# Questions for a nanobody on a PqqD family protein

The target is a PqqD family protein from Microbacterium.

Target sequence: MTHSTPVWQRSPGIGWTRDGSTAYIALPARMTPFAVIRLSDVGVAIWELIDGLRDEDEIVSEIVRVWEADEADVRPTVASFIDALATKGVVQPSDG

Starting design, a nanobody, with both chains numbered sequentially: EVQLVESGGGLVQAGGSLRLSCVASGIIPFFDEMAWYRQPPGNERDWVATIQGEIEVYADSVKGRFTVSRDNAKNTLYLQMNSLEPEDTATYYCWDDKRKIWGQGTLVTVSS

Folding the sequences together gives this model.
């Protein structure tokens, strides 16, 4: 498969824990102050698809299929989610 | 122009709970970054929690006790504060990061 946009992966060394339908991500010590990210159930669904094998379009397609959601709502949600986590250094483009 | 108005502050005993509200006078898009800060008496304003879309971020000092949330239909940001401690005593401020605006603040006093 040819990817014209980044394939996304979780940054190496990022720890996370699922808590029911939500999840927590511990931010590295380089963040000041120490902080923790909490993901909603939608956020966890996206997070689990950030696996180093999928680009943004593929993530959107899977969410739409599994959640039977409207692509017009899903696409900006996935885009904003990835951008926010990338800015925090929690996800990154993988080699491709 | 968007204005932010906090409410829900008051006096509460240690171990108690409060829910703060921040009502925006205009629409705040779901993906915009909104935050709560607090200023303890005689101290600088400290970040507490941030919400942006499906992501919440918490300062380590409040994780597990505080929950930020929003109701898009009401243009309202919430801060649920549980297991309050005297060290949580502060004026709490709502912050719109895109527009760089503060609310007026709401005072929370936690007595031992």
């Amino acid at each position: 498969m040819t990817h014209s946009t980044p394939v996304w992966q979780r940054s190496p060394g990022i720890g996370w824990t699922r808590d029911g339908s939500t999840a927590y991500i511990a931010l590295p010590a380089r963040m000041t102050p120490f902080a923790v990210i909490r993901l909603s159930d939608v956020g966890v669904a996206i997070w689990e698809l950030i696996d180093g094998l999928r680009d943004e379009d593929e993530i959107v397609s899977e969410i739409v299929r599994v959640w039977e959601a409207d692509e017009a709502d899903v696409r900006p949600t996935v885009a904003s989610f990835i951008d926010a986590l990338a800015t925090k250094g929690v996800v990154q483009p993988s080699d491709g | 122009e968007v204005q932010l108005v906090e409410s829900g502050g008051g006096l509460v005993q240690a171990g108690g709970s409060l829910r703060l509200s921040c009502v925006a006078s205009g629409i705040i898009p779901f993906f915009d970054e909104m935050a709560w800060y607090r200023q303890p008496p005689g101290n600088e304003r400290d970040w507490v929690a941030t919400i942006q879309g499906e992501i919440e971020v918490y300062a380590d000092s409040v994780k597990g006790r505080f929950t930020v949330s929003r109701d898009n239909a009401k243009n309202t940001l919430y801060l649920q504060m549980n297991s309050l401690e005297p060290e949580d005593t502060a004026t709490y401020y709502c912050w719109d990061d895109k527009r760089k605006i503060w609310g007026q603040g709401t005072l929370v006093t936690v007595s031992s």

Every structure and every outcome described here is a computed prediction; none of it has been measured in a laboratory.

## 1. A59Y

Q: Residue 59 of the binder lies in CDR2, the second of the nanobody's three binding loops. What happens when its small alanine becomes a large, aromatic tyrosine?

A: The design ranks better than the starting design, so Tyr59 is carried forward in the running best. Ala59 makes only slight contact with the target's Phe34, whereas Tyr59 packs against it properly. A likely reason is size: the larger side chain can cover a hydrophobic target residue that alanine hardly reaches.

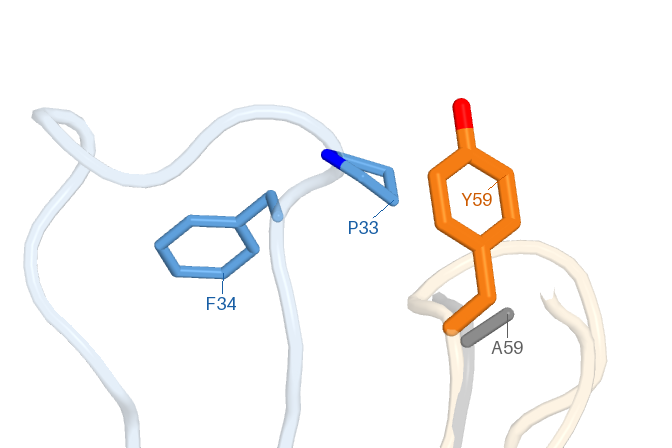
Close-up of A59Y, with the old side chain in gray, the new one in orange and the target's Pro33 and Phe34 in blue. These views use one predicted model apiece and draw its polar contacts as dashes; a bond that most other predictions lack is treated as absent in the text.

## 2. F31Y

Q: Phe31 sits in CDR1, the first binding loop. Tyrosine keeps the aromatic ring and adds a hydroxyl group. Does that matter here?

A: Hardly: the design ranks about the same, and the running best keeps Phe31. The phenylalanine packs on the target's Pro76, Thr77 and Ser80. Tyr31 holds on to Thr77 and Ser80 but loses Pro76, while the binder's Glu54 gains contact with the target's Phe81. The shared aromatic ring may be why so little changes.

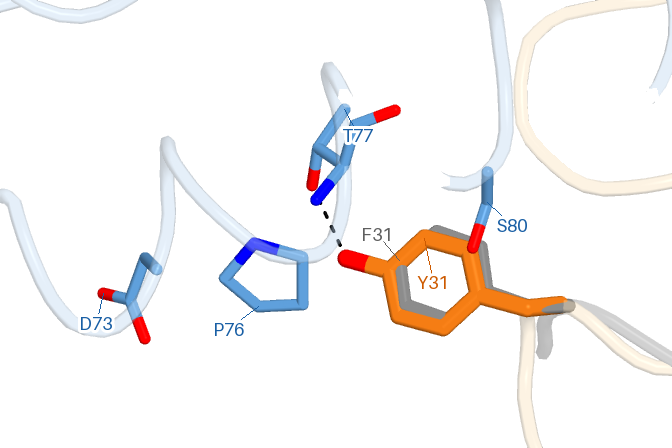
Close-up of F31Y, showing the target's Asp73, Pro76, Thr77 and Ser80.

## 3. I55L

Q: Ile55 is in CDR2. Leucine has the same number of atoms and is just as greasy, but it branches at a different point. Is the swap neutral?

A: No, this design ranks worse, and isoleucine stays in the running best. Ile55 packs on the target's Phe81 and Leu85. Leu55 touches both of those and Ala84 as well, so the contacts do not explain the drop. A difference in side-chain shape is possible, but nothing here demonstrates it.

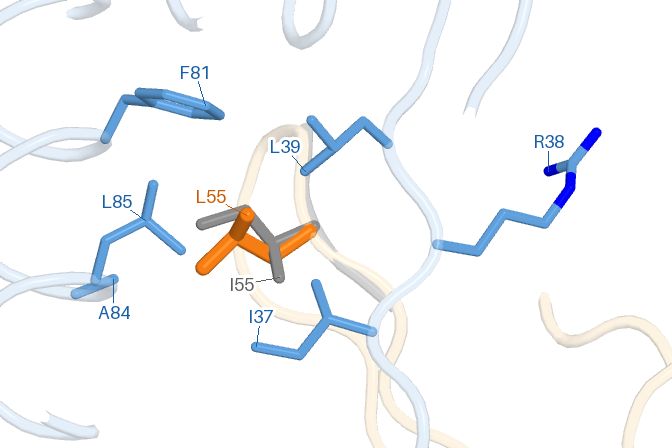
Close-up of I55L, showing the target's Ile37, Arg38, Leu39, Phe81, Ala84 and Leu85.

## 4. I55Q

Q: What if the same CDR2 position gives up its hydrophobic isoleucine for glutamine, which is polar but uncharged?

A: The design ranks far worse, and the running best is unchanged. Ile55 rests on the target's Phe81 and Leu85; for Gln55 the model settles on no reliable placement, so its new contacts cannot be read. The probable problem is polarity, since glutamine's amide is poorly suited to a hydrophobic patch.

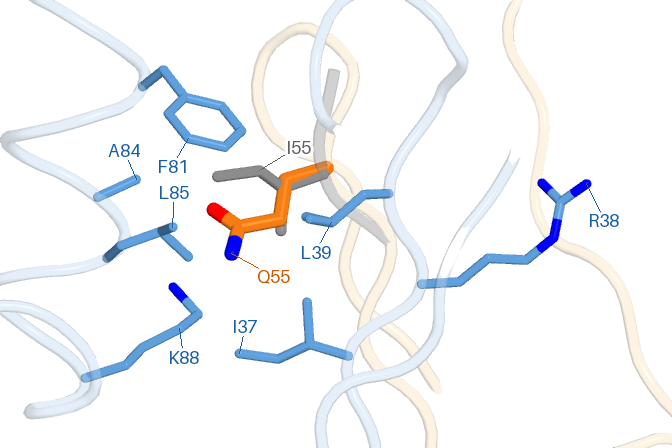
I55Q laid onto the earlier design's pose, showing the target's Ile37, Arg38, Leu39, Phe81, Ala84, Leu85 and Lys88.

## 5. Y59Q

Q: Back at position 59 in CDR2, the running best carries tyrosine. Can glutamine, long and polar but without a ring, stand in for it?

A: It can, as far as the prediction shows: the design ranks about the same, and Tyr59 is retained. Tyr59 packs on the target's Phe34, while Gln59 only grazes it. Elsewhere, the binder's Val57 loses its contact with the target's Lys88. Despite both losses the ranking holds, which suggests that an aromatic ring is not essential at this position.

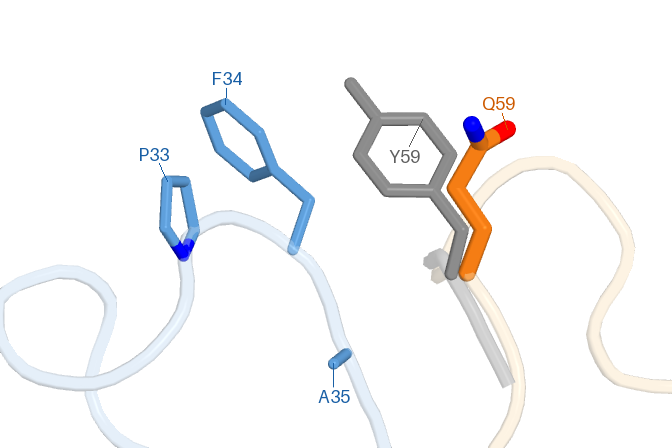
Close-up of Y59Q, showing the target's Pro33, Phe34 and Ala35.

## 6. I55F

Q: At CDR2 position 55, how does the running best respond when isoleucine is exchanged for phenylalanine, a bigger and aromatic hydrophobic residue?

A: It ranks better, and Phe55 joins Tyr59 in the running best. Ile55 touches the target's Phe81 and Leu85. Phe55 instead reaches Ile37, Leu39, Ala84, Leu85 and Lys88, a much broader footprint. Next to it, the binder's Glu54 trades packing on Ser40 for a hydrogen bond from its own backbone to that residue, and takes up contact with Phe81. The gain plausibly comes from the larger hydrophobic surface that phenylalanine offers.

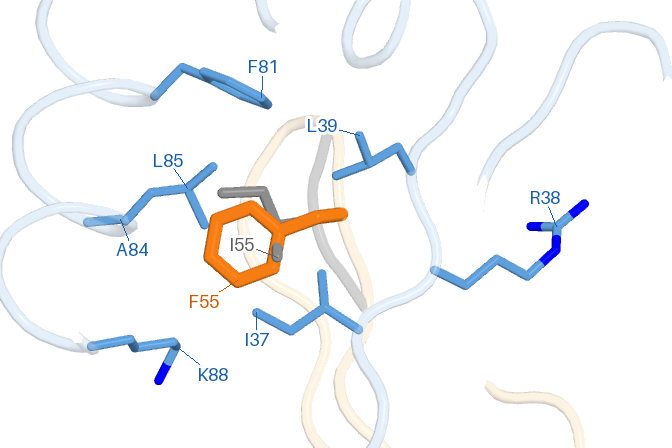
Close-up of I55F, showing the target's Ile37, Arg38, Leu39, Phe81, Ala84, Leu85 and Lys88.

## 7. F55D

Q: Suppose Phe55, now part of the running best, becomes aspartate, which is small and negatively charged. Could the charge be useful with the target's Lys88 nearby?

A: Apparently not, because the design ranks far worse and Phe55 remains. The phenylalanine packs on Ile37, Leu39, Ala84, Leu85 and Lys88 of the target, while Asp55 has no placement the model is confident in. Four of those five neighbors are hydrophobic, so putting a charge among them is the likely fault.

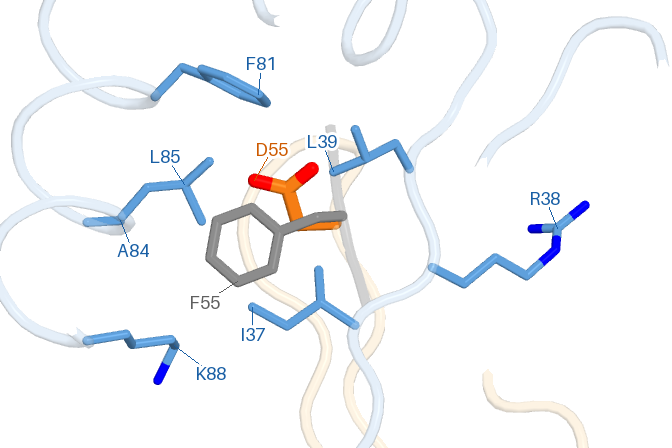
F55D laid onto the earlier design's pose, showing the target's Ile37, Arg38, Leu39, Phe81, Ala84, Leu85 and Lys88.

## 8. Y58G

Q: Tyr58 is another CDR2 residue. Glycine removes its whole side chain but leaves the backbone. How much rests on the side chain?

A: A great deal, it seems: the design ranks far worse, and Tyr58 stays. Both residues share a backbone-to-backbone hydrogen bond with the target's Val36, but only tyrosine packs on Arg38. Around the change, the binder's Trp47 loses Ala35, while Glu56 gains packing on Arg38 and Asp60 gains packing on Val36. Those gains do not make up the difference, perhaps because the bulk of the tyrosine is missing.

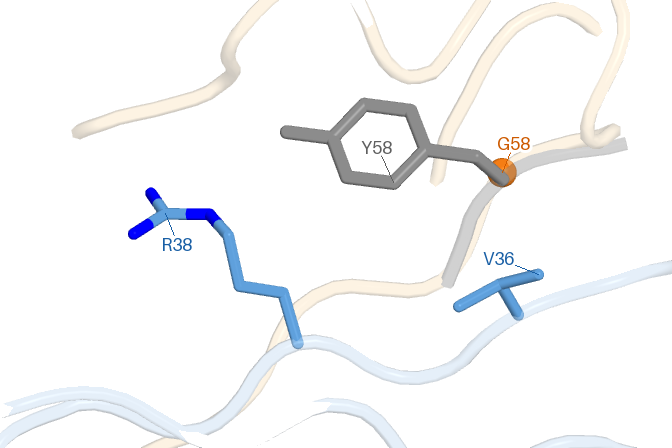
Close-up of Y58G, showing the target's Val36 and Arg38.

## 9. F55V

Q: Valine at position 55 is hydrophobic like phenylalanine, but much smaller. Is being greasy enough in this part of CDR2?

A: It is not; the design ranks far worse and the running best holds. Phe55 spans the target's Ile37, Leu39, Ala84, Leu85 and Lys88, whereas Val55 contacts Phe81, Ala84 and Leu85. The binder's Gln52 picks up Ala84, but Glu54 loses both its backbone hydrogen bond to Ser40 and its packing on Phe81. Valine is probably too small to cover the same surface.

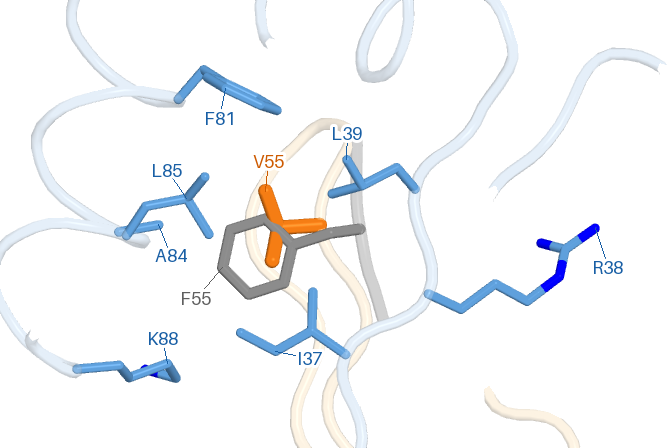
Close-up of F55V, showing the target's Ile37, Arg38, Leu39, Phe81, Ala84, Leu85 and Lys88.

## 10. F55Y

Q: Tyrosine differs from phenylalanine by a single hydroxyl group. At position 31 that swap made little difference. And at position 55?

A: Here the design ranks far worse, and phenylalanine is kept. Tyr55 still packs on the target's Ile37, Ala84, Leu85 and Lys88, losing only Leu39, and the binder's Glu56 even gains packing on Arg38. The contact list alone would not predict so large a fall. One inference is that the added polar group is unwelcome in mostly hydrophobic surroundings.

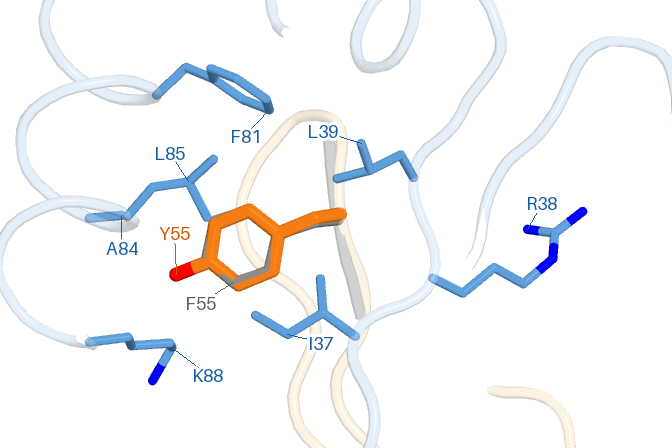
Close-up of F55Y, showing the target's Ile37, Arg38, Leu39, Phe81, Ala84, Leu85 and Lys88.

## 11. F55A

Q: Alanine is hydrophobic but tiny. What does position 55 look like with nearly all of its side chain cut away?

A: The design ranks far worse, leaving Phe55 in the running best. Phenylalanine's contacts with Ile37, Leu39, Ala84, Leu85 and Lys88 of the target have no dependable replacement, as the model offers no trustworthy placement for Ala55. Lost size is the simplest explanation: alanine has too little surface to fill the space.

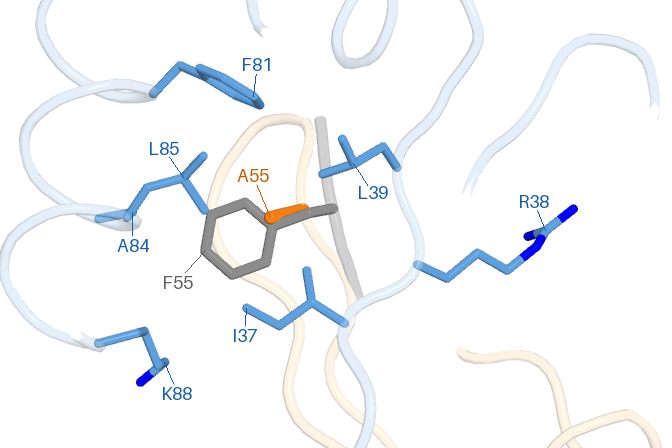
Close-up of F55A, showing the target's Ile37, Arg38, Leu39, Phe81, Ala84, Leu85 and Lys88.

## 12. E56G

Q: Glu56 in CDR2 carries a negative charge. If glycine takes its place, can the backbone do the job alone?

A: The prediction says no: the design ranks far worse, and Glu56 stays. Glutamate makes a salt bridge with the target's Arg38, along with a backbone-to-backbone hydrogen bond to the same residue. Gly56 preserves the backbone bond but has no side chain for the salt bridge. Losing that pairing of opposite charges is the likely cost.

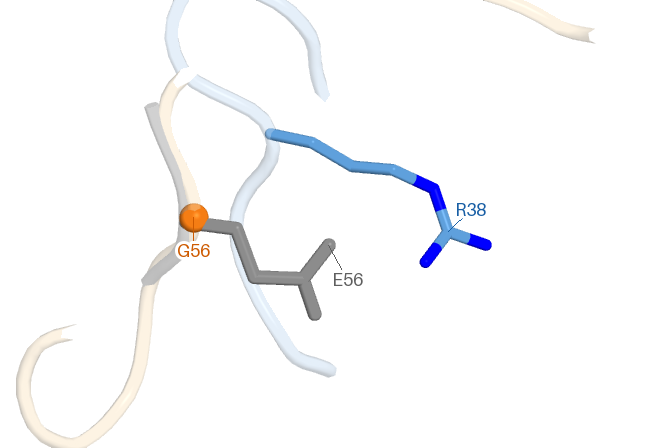
Close-up of E56G, showing the target's Arg38.

## 13. E56L

Q: Leucine gives position 56 a sizeable side chain again, but a hydrophobic one with no charge. Does bulk help?

A: This design also ranks far worse, and the running best is unaltered. Glu56 has its salt bridge and backbone hydrogen bond with the target's Arg38; Leu56 is not placed with any confidence, so the fate of the backbone bond is unclear. What is certain is that leucine cannot form a salt bridge, which probably accounts for much of the fall.

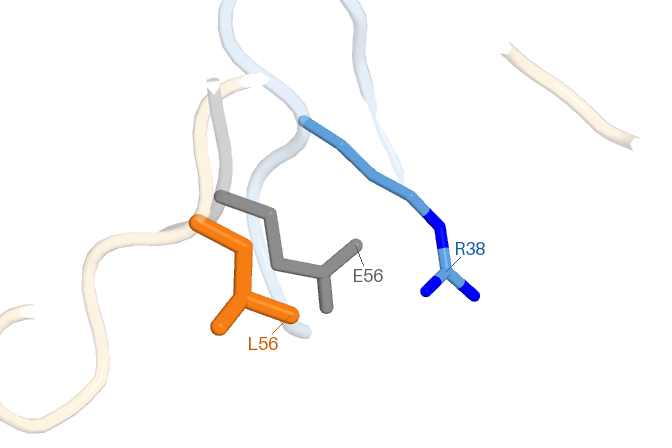
Close-up of E56L, showing the target's Arg38.

## 14. Y59K

Q: Position 59 in CDR2 has tyrosine in the running best. What does a long, positively charged lysine do there?

A: Very little, since the design ranks about the same and Tyr59 is kept. With Phe55 in place, Tyr59 makes only light contact with the target's Pro33 and Phe34. Lys59 is equally light on Phe34 and Ala35. With such loose contact on both sides, the position may simply tolerate different long side chains.

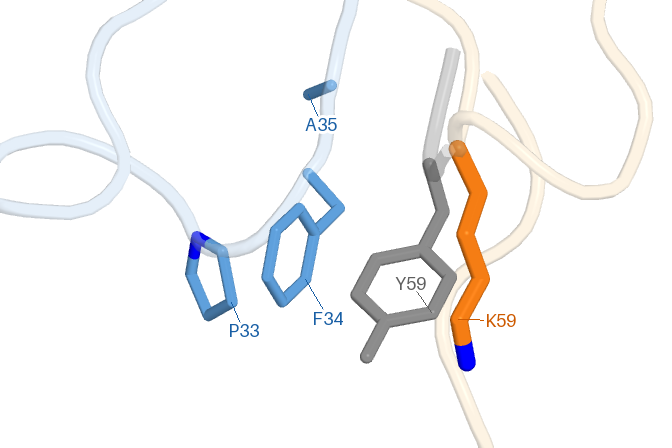
Close-up of Y59K, showing the target's Pro33, Phe34 and Ala35.

## 15. Y59S

Q: Serine is polar, like part of tyrosine, but very short. Is position 59 equally relaxed about that?

A: Less so: the design ranks worse, and tyrosine remains. Tyr59 lightly touches the target's Pro33 and Phe34, and Ser59 lightly touches Phe34 and Ala35. Lysine has that same pair of contacts, so they do not explain the result. Serine's short side chain is a reasonable suspect.

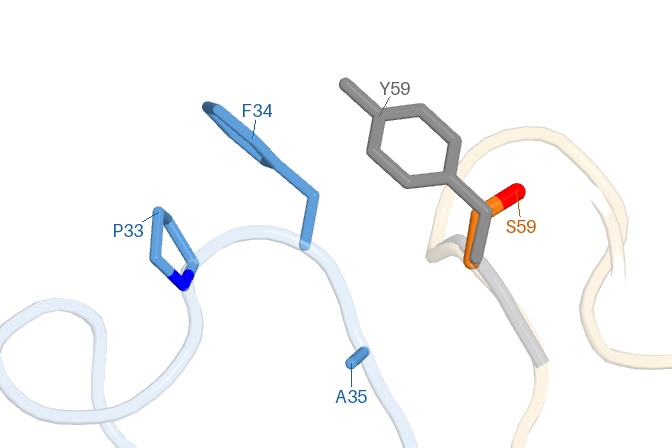
Close-up of Y59S, showing the target's Pro33, Phe34 and Ala35.

## 16. F31H

Q: In CDR1, histidine would replace Phe31 with a smaller, more polar aromatic ring. Does the target notice?

A: Barely, as the design ranks about the same and Phe31 stays in the running best. Phenylalanine packs on the target's Pro76, Thr77 and Ser80; His31 keeps Thr77 and Ser80 and gives up Pro76, the same pattern seen with tyrosine. An aromatic ring of some kind may be sufficient here.

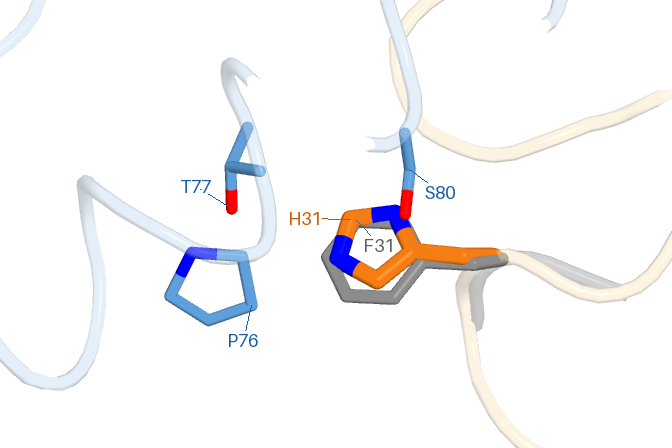
Close-up of F31H, showing the target's Pro76, Thr77 and Ser80.

## 17. F55S

Q: What if Phe55 is replaced by serine, which is both small and polar?

A: The design ranks far worse, and the running best keeps its phenylalanine. The contacts with the target's Ile37, Leu39, Ala84, Leu85 and Lys88 give way to a serine that the model cannot place reliably. Serine lacks both the size and the hydrophobic character of phenylalanine, and either shortfall could be to blame.

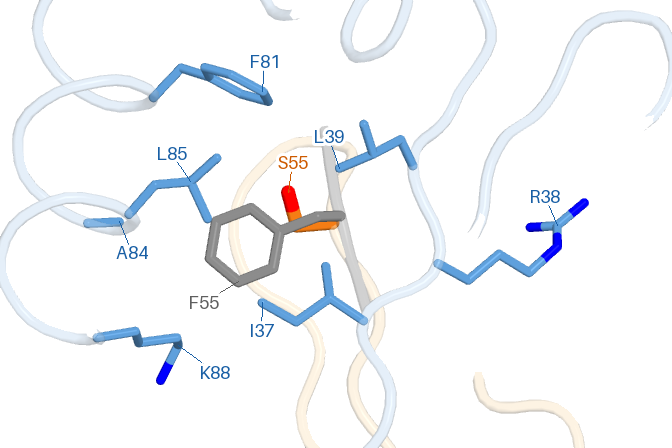
F55S laid onto the earlier design's pose, showing the target's Ile37, Arg38, Leu39, Phe81, Ala84, Leu85 and Lys88.

## 18. V57I

Q: Val57, also in CDR2, can be lengthened by one carbon to isoleucine. Is there anything to gain from the extra bulk?

A: Nothing visible: the design ranks about the same, and Val57 is retained. Both side chains pack on the target's Ile37 and Lys88. The two residues are alike in character and touch the same neighbors, which fits the even result.

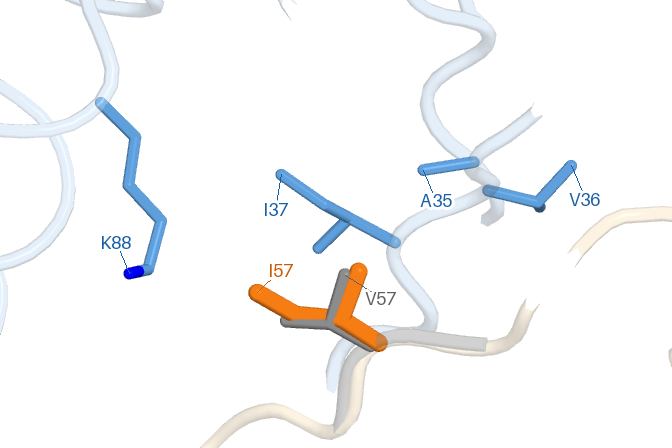
Close-up of V57I, showing the target's Ala35, Val36, Ile37 and Lys88.

## 19. E56T

Q: Threonine at position 56 is polar but uncharged, and shorter than glutamate. Can polarity replace charge?

A: Not by this prediction, for the design ranks far worse and Glu56 is kept. Thr56 retains the backbone-to-backbone hydrogen bond with the target's Arg38 but loses the salt bridge. As with glycine, the backbone bond alone does not hold the ranking, which points again to the missing negative charge.

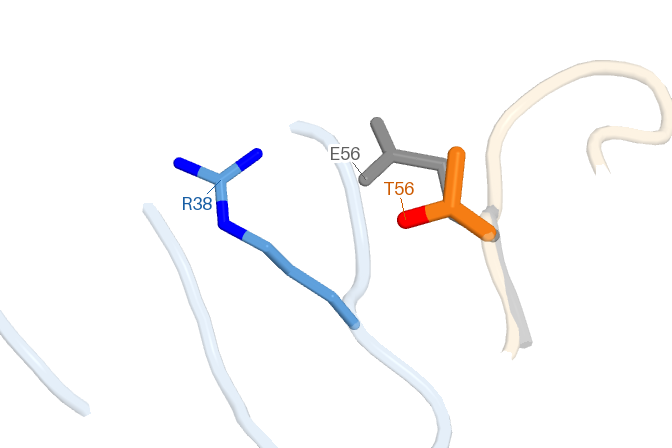
Close-up of E56T, showing the target's Arg38.

## The final design

Q: Which design finishes as the overall best?

A: The one carrying A59Y and I55F together. It ranks better than the starting design, and its modelled interface is held with moderate confidence.

Final design: EVQLVESGGGLVQAGGSLRLSCVASGIIPFFDEMAWYRQPPGNERDWVATIQGEFEVYYDSVKGRFTVSRDNAKNTLYLQMNSLEPEDTATYYCWDDKRKIWGQGTLVTVSS

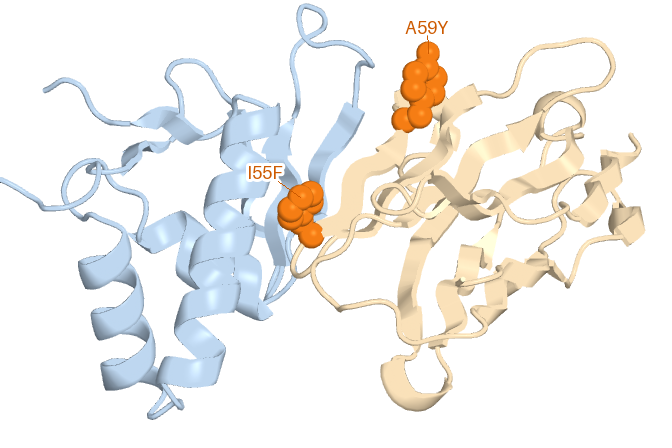
The whole final complex, with the target in pale blue, the binder in pale orange and the side chains that differ from the start as orange spheres.

## What this target wants

Q: What do the predictions favor in a binder for this surface?

A: Above all, they favor a large, purely hydrophobic side chain at position 55, facing the target's Ile37, Leu39, Ala84, Leu85 and Lys88. Phenylalanine ranks best there. Isoleucine is the next best seen, with leucine behind it; small, polar or charged residues are to be avoided, and even tyrosine's hydroxyl goes with a large drop.

Position 56 calls for glutamate, whose negative charge pairs with the target's Arg38. Glycine, leucine and threonine all fall far behind. At position 58, tyrosine is favored over glycine, the only alternative tried, so the need for a side chain is clearer than the need for that particular one.

Other positions are more forgiving. Position 59 prefers some length: tyrosine, glutamine and lysine rank alike, while alanine and serine rank lower. Position 31 accepts phenylalanine, tyrosine or histidine, though no residue without a ring was tried. Position 57 takes valine or isoleucine equally well.

The binder's Glu54 also appears important, with several predicted hydrogen bonds to the target's Ser40, but it was never changed, so its contribution remains untested. The same holds for Trp47, Asp60 and Lys63.